Q: Which surface of the target, an acylphosphatase from Gammaproteobacteria, does this nanobody cover?

A: Mainly two helices, along with a little neighbouring loop. The patch mixes leucines and other hydrophobic residues with glutamines and lysines. All structures and binding outcomes here are computed, not measured.

Q: The target sequence is: MQKKAINCIVSGRVQGVGFRMSTSQQCKLLGLKGWVRNLDNGNVEVYVCGDQNLLIQIHKWLLHGPSLAKVINVECVNTDYQEYEDFSIR

The starting nanobody is: DVQLVESGGGLVQAGGSLRVSCAASGRISDGSPVGWFRQAPGKEREFVAAIKWSGGISYYADSVKGRFTISRDSAKNTVYLQMNSLKPEDTAVYYCAALVISRSRGGDDDELKLYWGQGTQVTVSS

Predicted structure:
């Protein structure tokens, strides 16, 4: 099992559209850990850790987001793995 | 593409047991997780448990660990949640959810789509 982590910045019309809730629901169903939060500049930041193949799937989903979102850009970087017990909305 | 239908909710006394079922129609790939969330009045919908459609790997919220068991019957396309040692705090509408890796029959990329059932009420009386 190969555990990795990514940190992603999502830009566009991404706040107030259920983005954090949708991300949390998907991560919990996939067994991924981490957190999602709104940034003051209007972006959404996601830290996700877990199985590398599942991180690829979450990254692909972030490119589109929930139906009410209009994602313009997603920038993900590989980052240090941190142990989390759950996936939370911050 | 996918429809989820829950059943098996009802009224049960504290300490009792109940099994809820989620029947899936449509195609769900082996890697897709299917699971349960619940929502009590005035609270946000919270994760309960999930299992990969292929079976074998399951995840539980801490609040239900040791009391609830999620399982799958592939012949019936059905996921079950066996709820034991029920507490009044478990009272909620229980929703089935599936996160399906779908599409690309005519497209380039797979995508995740989240499907929900309509929910089944579980009431635990003290």

Numbering runs sequentially along each chain, with no antibody scheme. Where do the two meet?

A: Binder Pro33, Phe37, Ala50 and Leu99 gather around target Leu29. Binder Tyr59 lies against target Leu30 and Gly31, while Leu112 in CDR3 reaches target Gln57 and Trp61. Each design is built on the best so far, called the parent, and compared with it.

Q: Binder Gly35 in CDR1 grazes target Leu29, and Leu99 in CDR3 rests on target Gln26, Leu29 and Leu30. What does G35V/L99V do to predicted affinity?

A: It reduces it sharply. No reliable pose emerges, so the new contacts are unknown. Valine may crowd Leu29 at position 35 or fall short of the helix at 99.

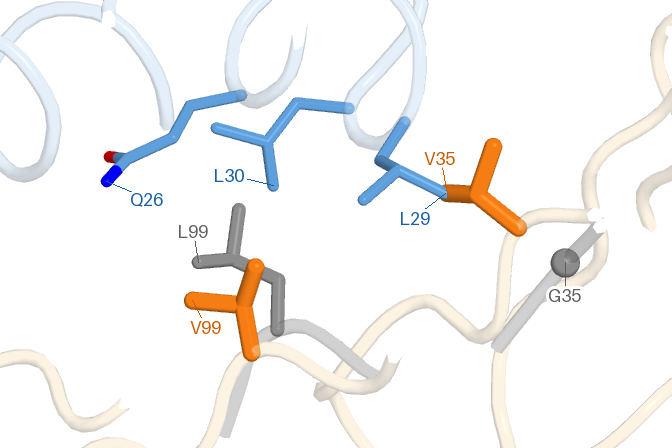
G35V/L99V overlaid on the parent's pose near target Gln26, Leu29 and Leu30, with old side chains gray, new ones orange and target residues blue. Only one of the repeated predictions is pictured each time, with dashes for its possible hydrogen bonds; only those that persist from model to model count as bonds in the text.

Q: G35F/Y59N changes that glycine again, along with CDR2 Tyr59, which lies on target Leu30 and Gly31. Which ranks higher, variant or parent?

A: The parent is predicted to bind far more strongly, and the variant has no dependable pose. A phenyl ring may not fit where glycine sat, and asparagine gives up tyrosine's broad packing face. Either could be responsible.

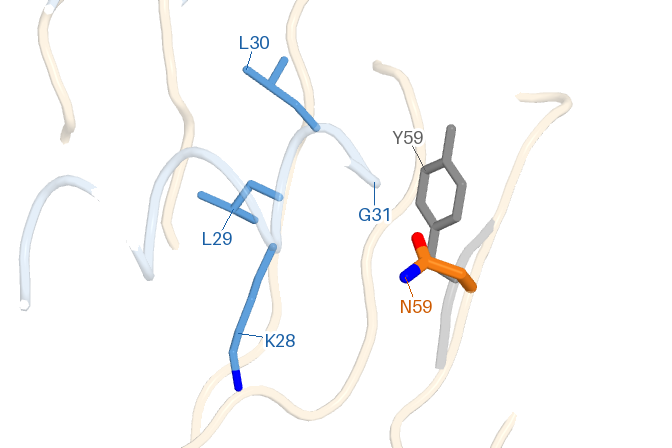
Y59N overlaid on the parent's pose beside target Lys28 to Gly31.

Q: Pro33 in CDR1 touches target Leu29 and Leu30. Is P33Y/Y59H, which also replaces that tyrosine, expected to enhance or reduce affinity?

A: It is expected to enhance it greatly, and this design becomes the parent. Tyr33 keeps both leucines and extends to target Leu54. His59 still covers Leu30 and Gly31, and now hydrogen-bonds to the backbone of target Lys28, Leu29 and Gly31. Binder Phe47 and Ala97 also settle against Leu29. Helix ends expose unpaired backbone groups, which a compact polar ring plausibly suits, though the two mutations share the credit.

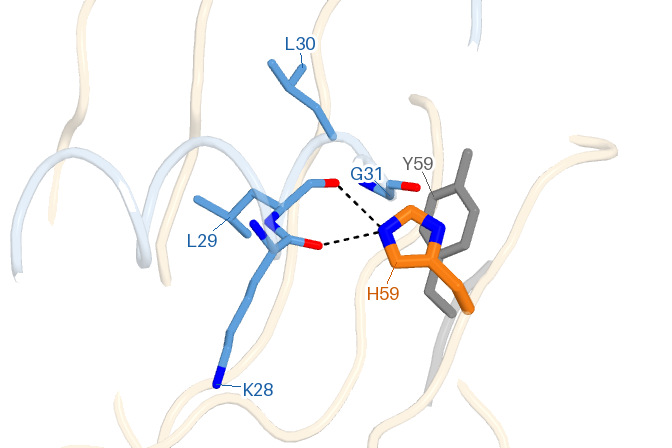
Y59H beside target Lys28, Leu29, Leu30 and Gly31.

Q: His59 has those backbone bonds, while Asp110 in CDR3 only brushes target Gln57 and Lys60. Could H59L/D110E give a tighter hold?

A: No, the predicted hold is much looser, and the variant cannot be placed with confidence. Leucine's side chain cannot hydrogen-bond, which is a likely cost, but a contribution from Glu110 cannot be excluded.

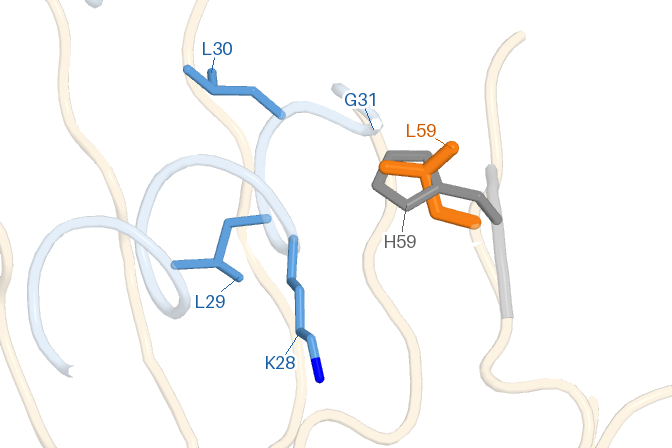
H59L overlaid on the parent's pose at target Lys28 to Gly31.

Q: Ala50 in CDR2 sits against target Leu29, and Asp109 in CDR3 against target Lys60. With A50D/D109E, should we expect improvement?

A: No, expect a steep decline. Asp50 still meets Leu29, but Glu109 hardly reaches Lys60. Binder Tyr33 loses Leu54, and His59 loses its bonds to Lys28 and Leu29. Burying a carboxylate against leucine is costly and may unsettle the neighbouring contacts.

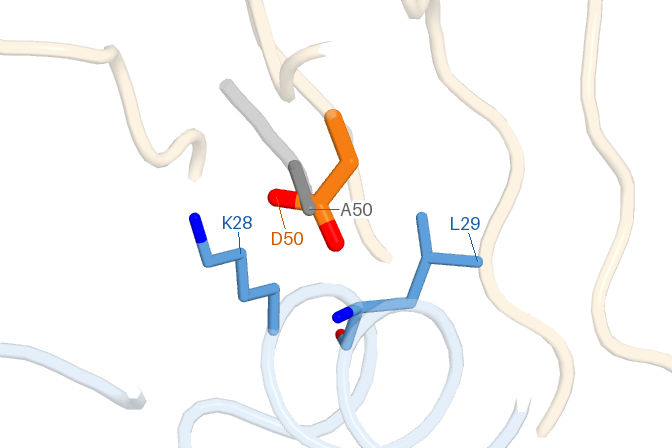
A50D next to target Lys28 and Leu29.

Q: G35D/D109N alters the glycine skimming target Leu29 and the aspartate on Lys60. Is it predicted to strengthen or weaken binding?

A: It is predicted to weaken it severely, leaving no trustworthy pose. Like valine and phenylalanine, aspartate may need more room than position 35 offers, and it brings charge too. Removing the acid near Lys60 could also matter.

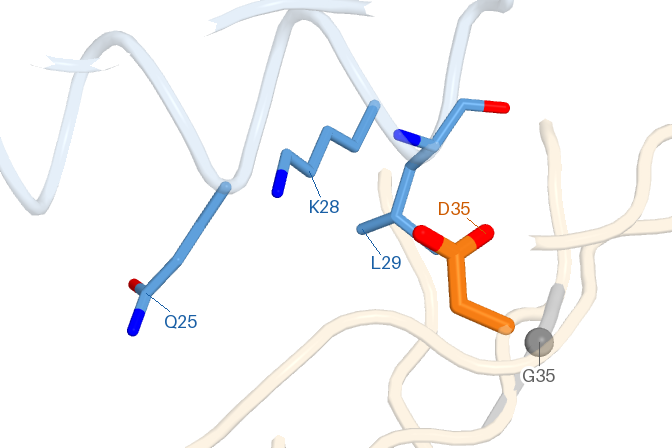
G35D overlaid on the parent's pose near target Gln25, Lys28 and Leu29.

Q: Tyr33 lies across target Leu29, Leu30 and Leu54, while Ile101 in CDR3 has no steady partner. What does Y33R/I101V do to affinity?

A: It leaves predicted affinity about the same, so the parent stays. Arg33 misses Leu54 but packs on the other leucines and hydrogen-bonds to the Leu30 backbone. Val101 grazes target Gln57, and binder His59 loses its Leu29 bond and Leu30 packing. Arginine's long hydrocarbon stem and polar tip may offset those losses.

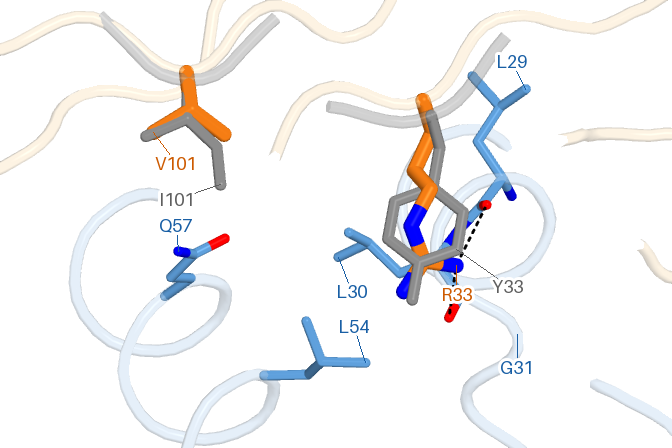
Y33R/I101V with target Leu29, Leu30, Gly31, Leu54 and Gln57.

Q: In CDR3, Asp108 makes no lasting contact, and Leu112 now rests only on target Gln57. How does D108H/L112M rank against the parent?

A: The variant appears stronger in the predictions and becomes the new parent. Met112 touches target Leu30, Gln57, Ile58 and Trp61. Binder Ile101 now packs on Gln57, and Asp110 hydrogen-bonds to it. Flexible, unbranched methionine probably reaches farther between the helices. His108 finds no steady partner, although an indirect effect remains possible.

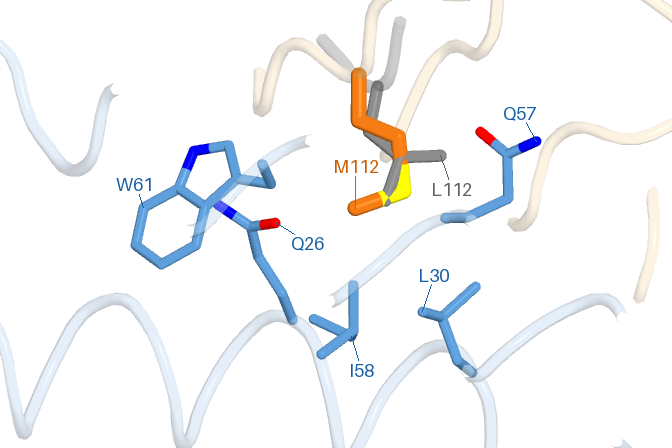
L112M among target Gln26, Leu30, Gln57, Ile58 and Trp61.

Q: H59Y/M112L restores the starting residues in place of the backbone-bonded histidine and the methionine between the helices. Is it expected to be enhancing or reducing?

A: It is expected to be reducing. Tyr59 packs on target Leu30 and Gly31 without the hydrogen bonds, and Leu112 touches only Gln57. Binder Asp62 is no longer close to the like-charged target Glu85, but any relief seems too small to cover the losses.

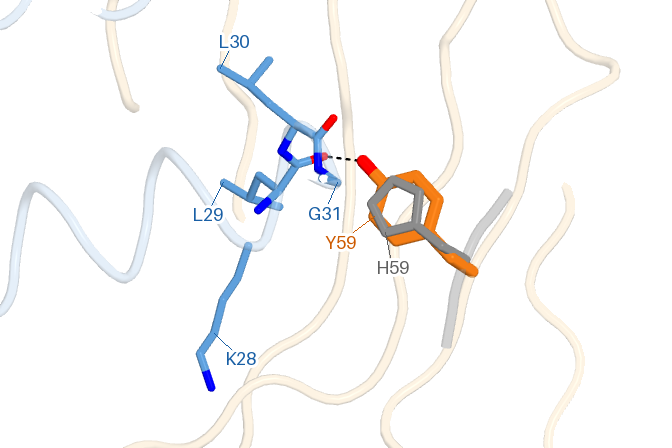
H59Y alongside target Lys28 to Gly31.

Q: Gly35 still just touches target Leu29, and Leu99 still spans Gln26, Leu29 and Leu30. Could G35L/L99V tighten the hold?

A: No, a far looser hold is predicted, with no credible pose. Every side chain tried at 35 accompanies this result, suggesting a lack of space. Each comes with a second mutation, however, and shortening Leu99 may do harm of its own.

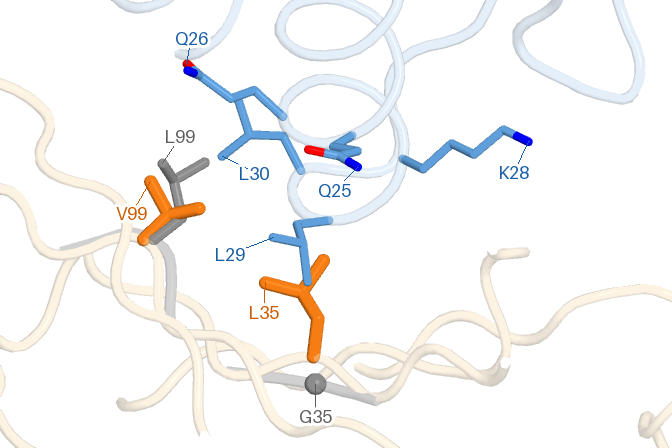
G35L/L99V overlaid on the parent's pose near target Gln25, Gln26, Lys28, Leu29 and Leu30.

Q: L99Y/D110E changes that same leucine and the aspartate bonded to target Gln57. Should we expect the binder to improve?

A: No, expect a large decline. Glu110 keeps the Gln57 bond and adds a salt bridge to target Lys60. However, Tyr99 retains only Gln26 and Leu30, losing Leu29, and binder Met112 gains Lys60 at the expense of Leu30. The bulky ring probably disturbs hydrophobic packing that a surface salt bridge cannot replace.

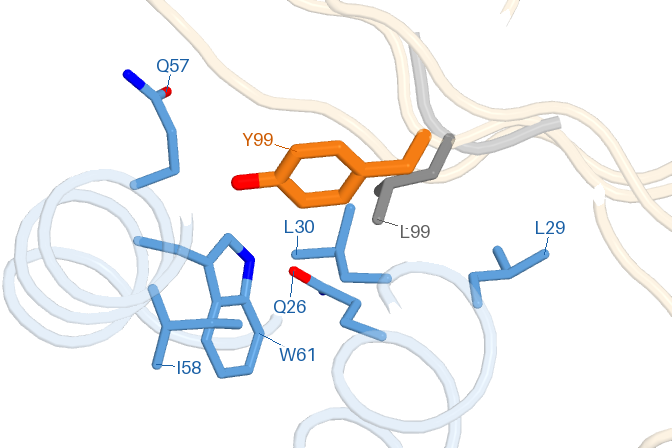
L99Y with target Gln26, Leu29, Leu30, Gln57, Ile58 and Trp61.

Q: His59 bonds to the target backbone, whereas Ser104 in CDR3 has no stable contact. Is H59Y/S104G predicted to strengthen or weaken binding?

A: It is predicted to weaken it. Tyr59 again packs without those bonds, Gly104 stays out of contact, and binder Ile101 loses target Gln57. Tyrosine may fit the helix end less well, though glycine could also loosen CDR3.

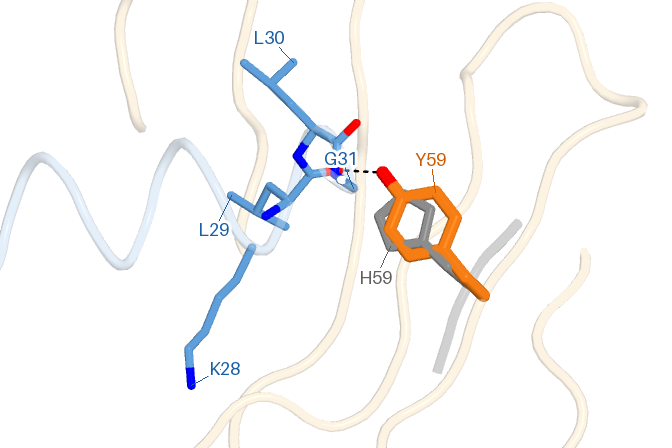
H59Y near target Lys28, Leu29, Leu30 and Gly31.

Q: Asp110 bonds to target Gln57, and Met112 nestles against Leu30, Gln57, Ile58 and Trp61. What does D110E/M112N do to affinity?

A: It lowers predicted affinity. Asn112 hydrogen-bonds to target Gln26 and Gln57 but gives up the hydrophobic packing. Glu110 merely brushes Lys60, and binder Tyr33 loses Leu54. Bonds to glutamines that water can already satisfy are probably poor compensation.

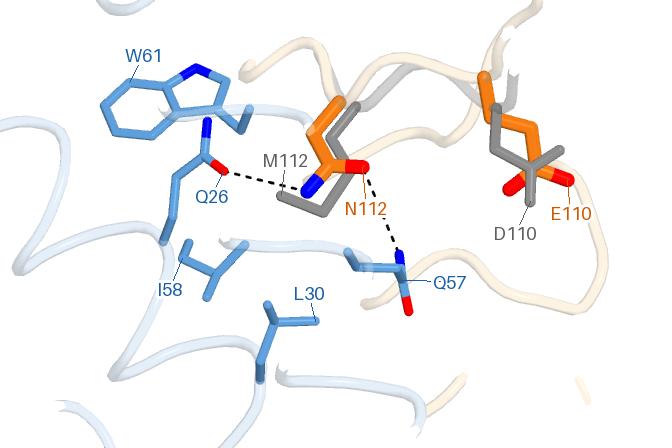
D110E/M112N with target Gln26, Leu30, Gln57, Ile58 and Trp61.

Q: Tyr33 covers target Leu29, Leu30 and Leu54, while Asp109 has no steady contact in this parent. Which binds more strongly, Y33L/D109P or the parent?

A: The parent, by a wide predicted margin. Leu33 keeps Leu29 and Leu30 but misses Leu54, and Pro109 packs on target Lys60. Arg33 also misses Leu54 with no overall decline, so that loss alone is an incomplete explanation. Leucine lacks arginine's compensating hydrogen bond, and proline may distort CDR3.

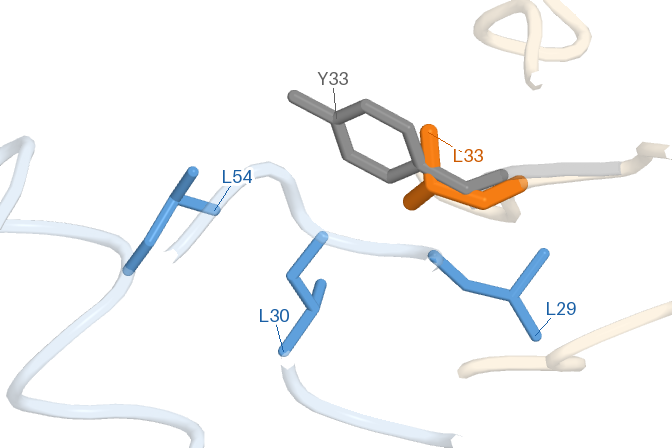
Y33L beside target Leu29, Leu30 and Leu54.

Q: H59Y/D109L replaces the histidine at the helix end and that unengaged aspartate. Is it expected to enhance or reduce affinity?

A: It is expected to reduce it. Here Tyr59 both packs on target Leu29, Leu30 and Gly31 and hydrogen-bonds to their backbone, though not to Lys28. Leu109 only grazes Lys60. These contacts do not readily explain the decline, and they show that tyrosine can make backbone bonds too.

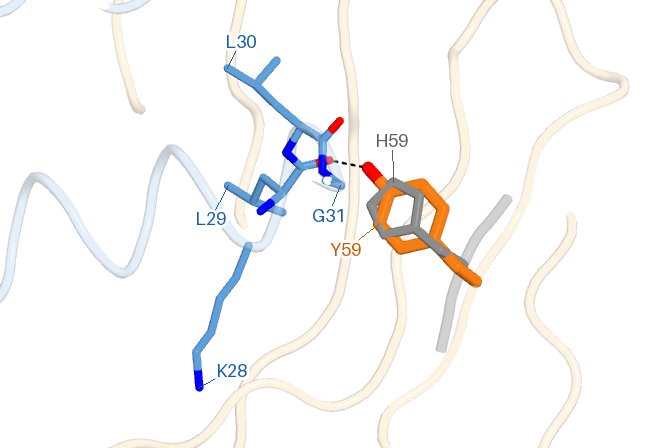
H59Y against target Lys28 to Gly31.

Q: H59Y/M112N changes both the backbone-bonded histidine and the methionine touching target Leu30, Gln57, Ile58 and Trp61. Could it give a tighter hold?

A: No, the modelled hold is much looser. Tyr59 only packs on Leu30 and Gly31, and Asn112 touches just Trp61. Weakening two separate anchors at once probably explains the size of the drop.

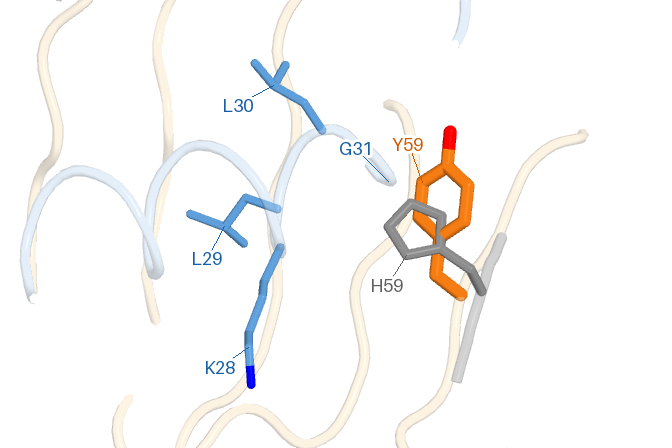
H59Y by target Lys28, Leu29, Leu30 and Gly31.

Q: Which design is best overall?

A: The one carrying P33Y/Y59H/D108H/L112M. It is predicted to bind far better than the starting nanobody, with a confidently modelled interface.

Its sequence is: DVQLVESGGGLVQAGGSLRVSCAASGRISDGSYVGWFRQAPGKEREFVAAIKWSGGISHYADSVKGRFTISRDSAKNTVYLQMNSLKPEDTAVYYCAALVISRSRGGHDDEMKLYWGQGTQVTVSS

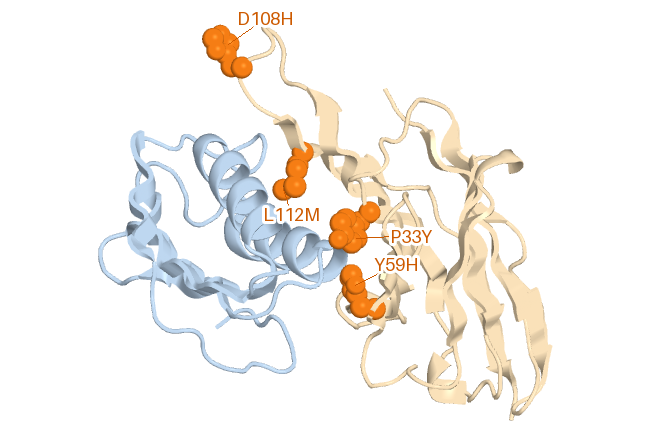
The final complex, with the target pale blue, the binder pale orange and side chains that differ from the start as orange spheres.

Q: What does this target want from a binder?

A: The predictions favor close packing around target Leu29 and Leu30. Binder Phe37, Phe47, Ala50, Ala97 and Leu99 enclose Leu29, with glycine leaving room at 35. Position 33 suits a long side chain with a polar tip: tyrosine, or apparently arginine. Histidine is favored at 59 for the backbone from target Lys28 to Gly31, and flexible, hydrophobic methionine at 112 for Leu30, Gln57, Ile58 and Trp61. Binder Ile101 and Asp110 add support at Gln57.

The predictions disfavor a side chain at 35, an acid at 50, valine or tyrosine at 99, leucine, asparagine or tyrosine at 59, and asparagine at 112. Added contacts with target Lys60 do not make up for lost packing. Because the mutations come in pairs, each single-position preference remains an inference.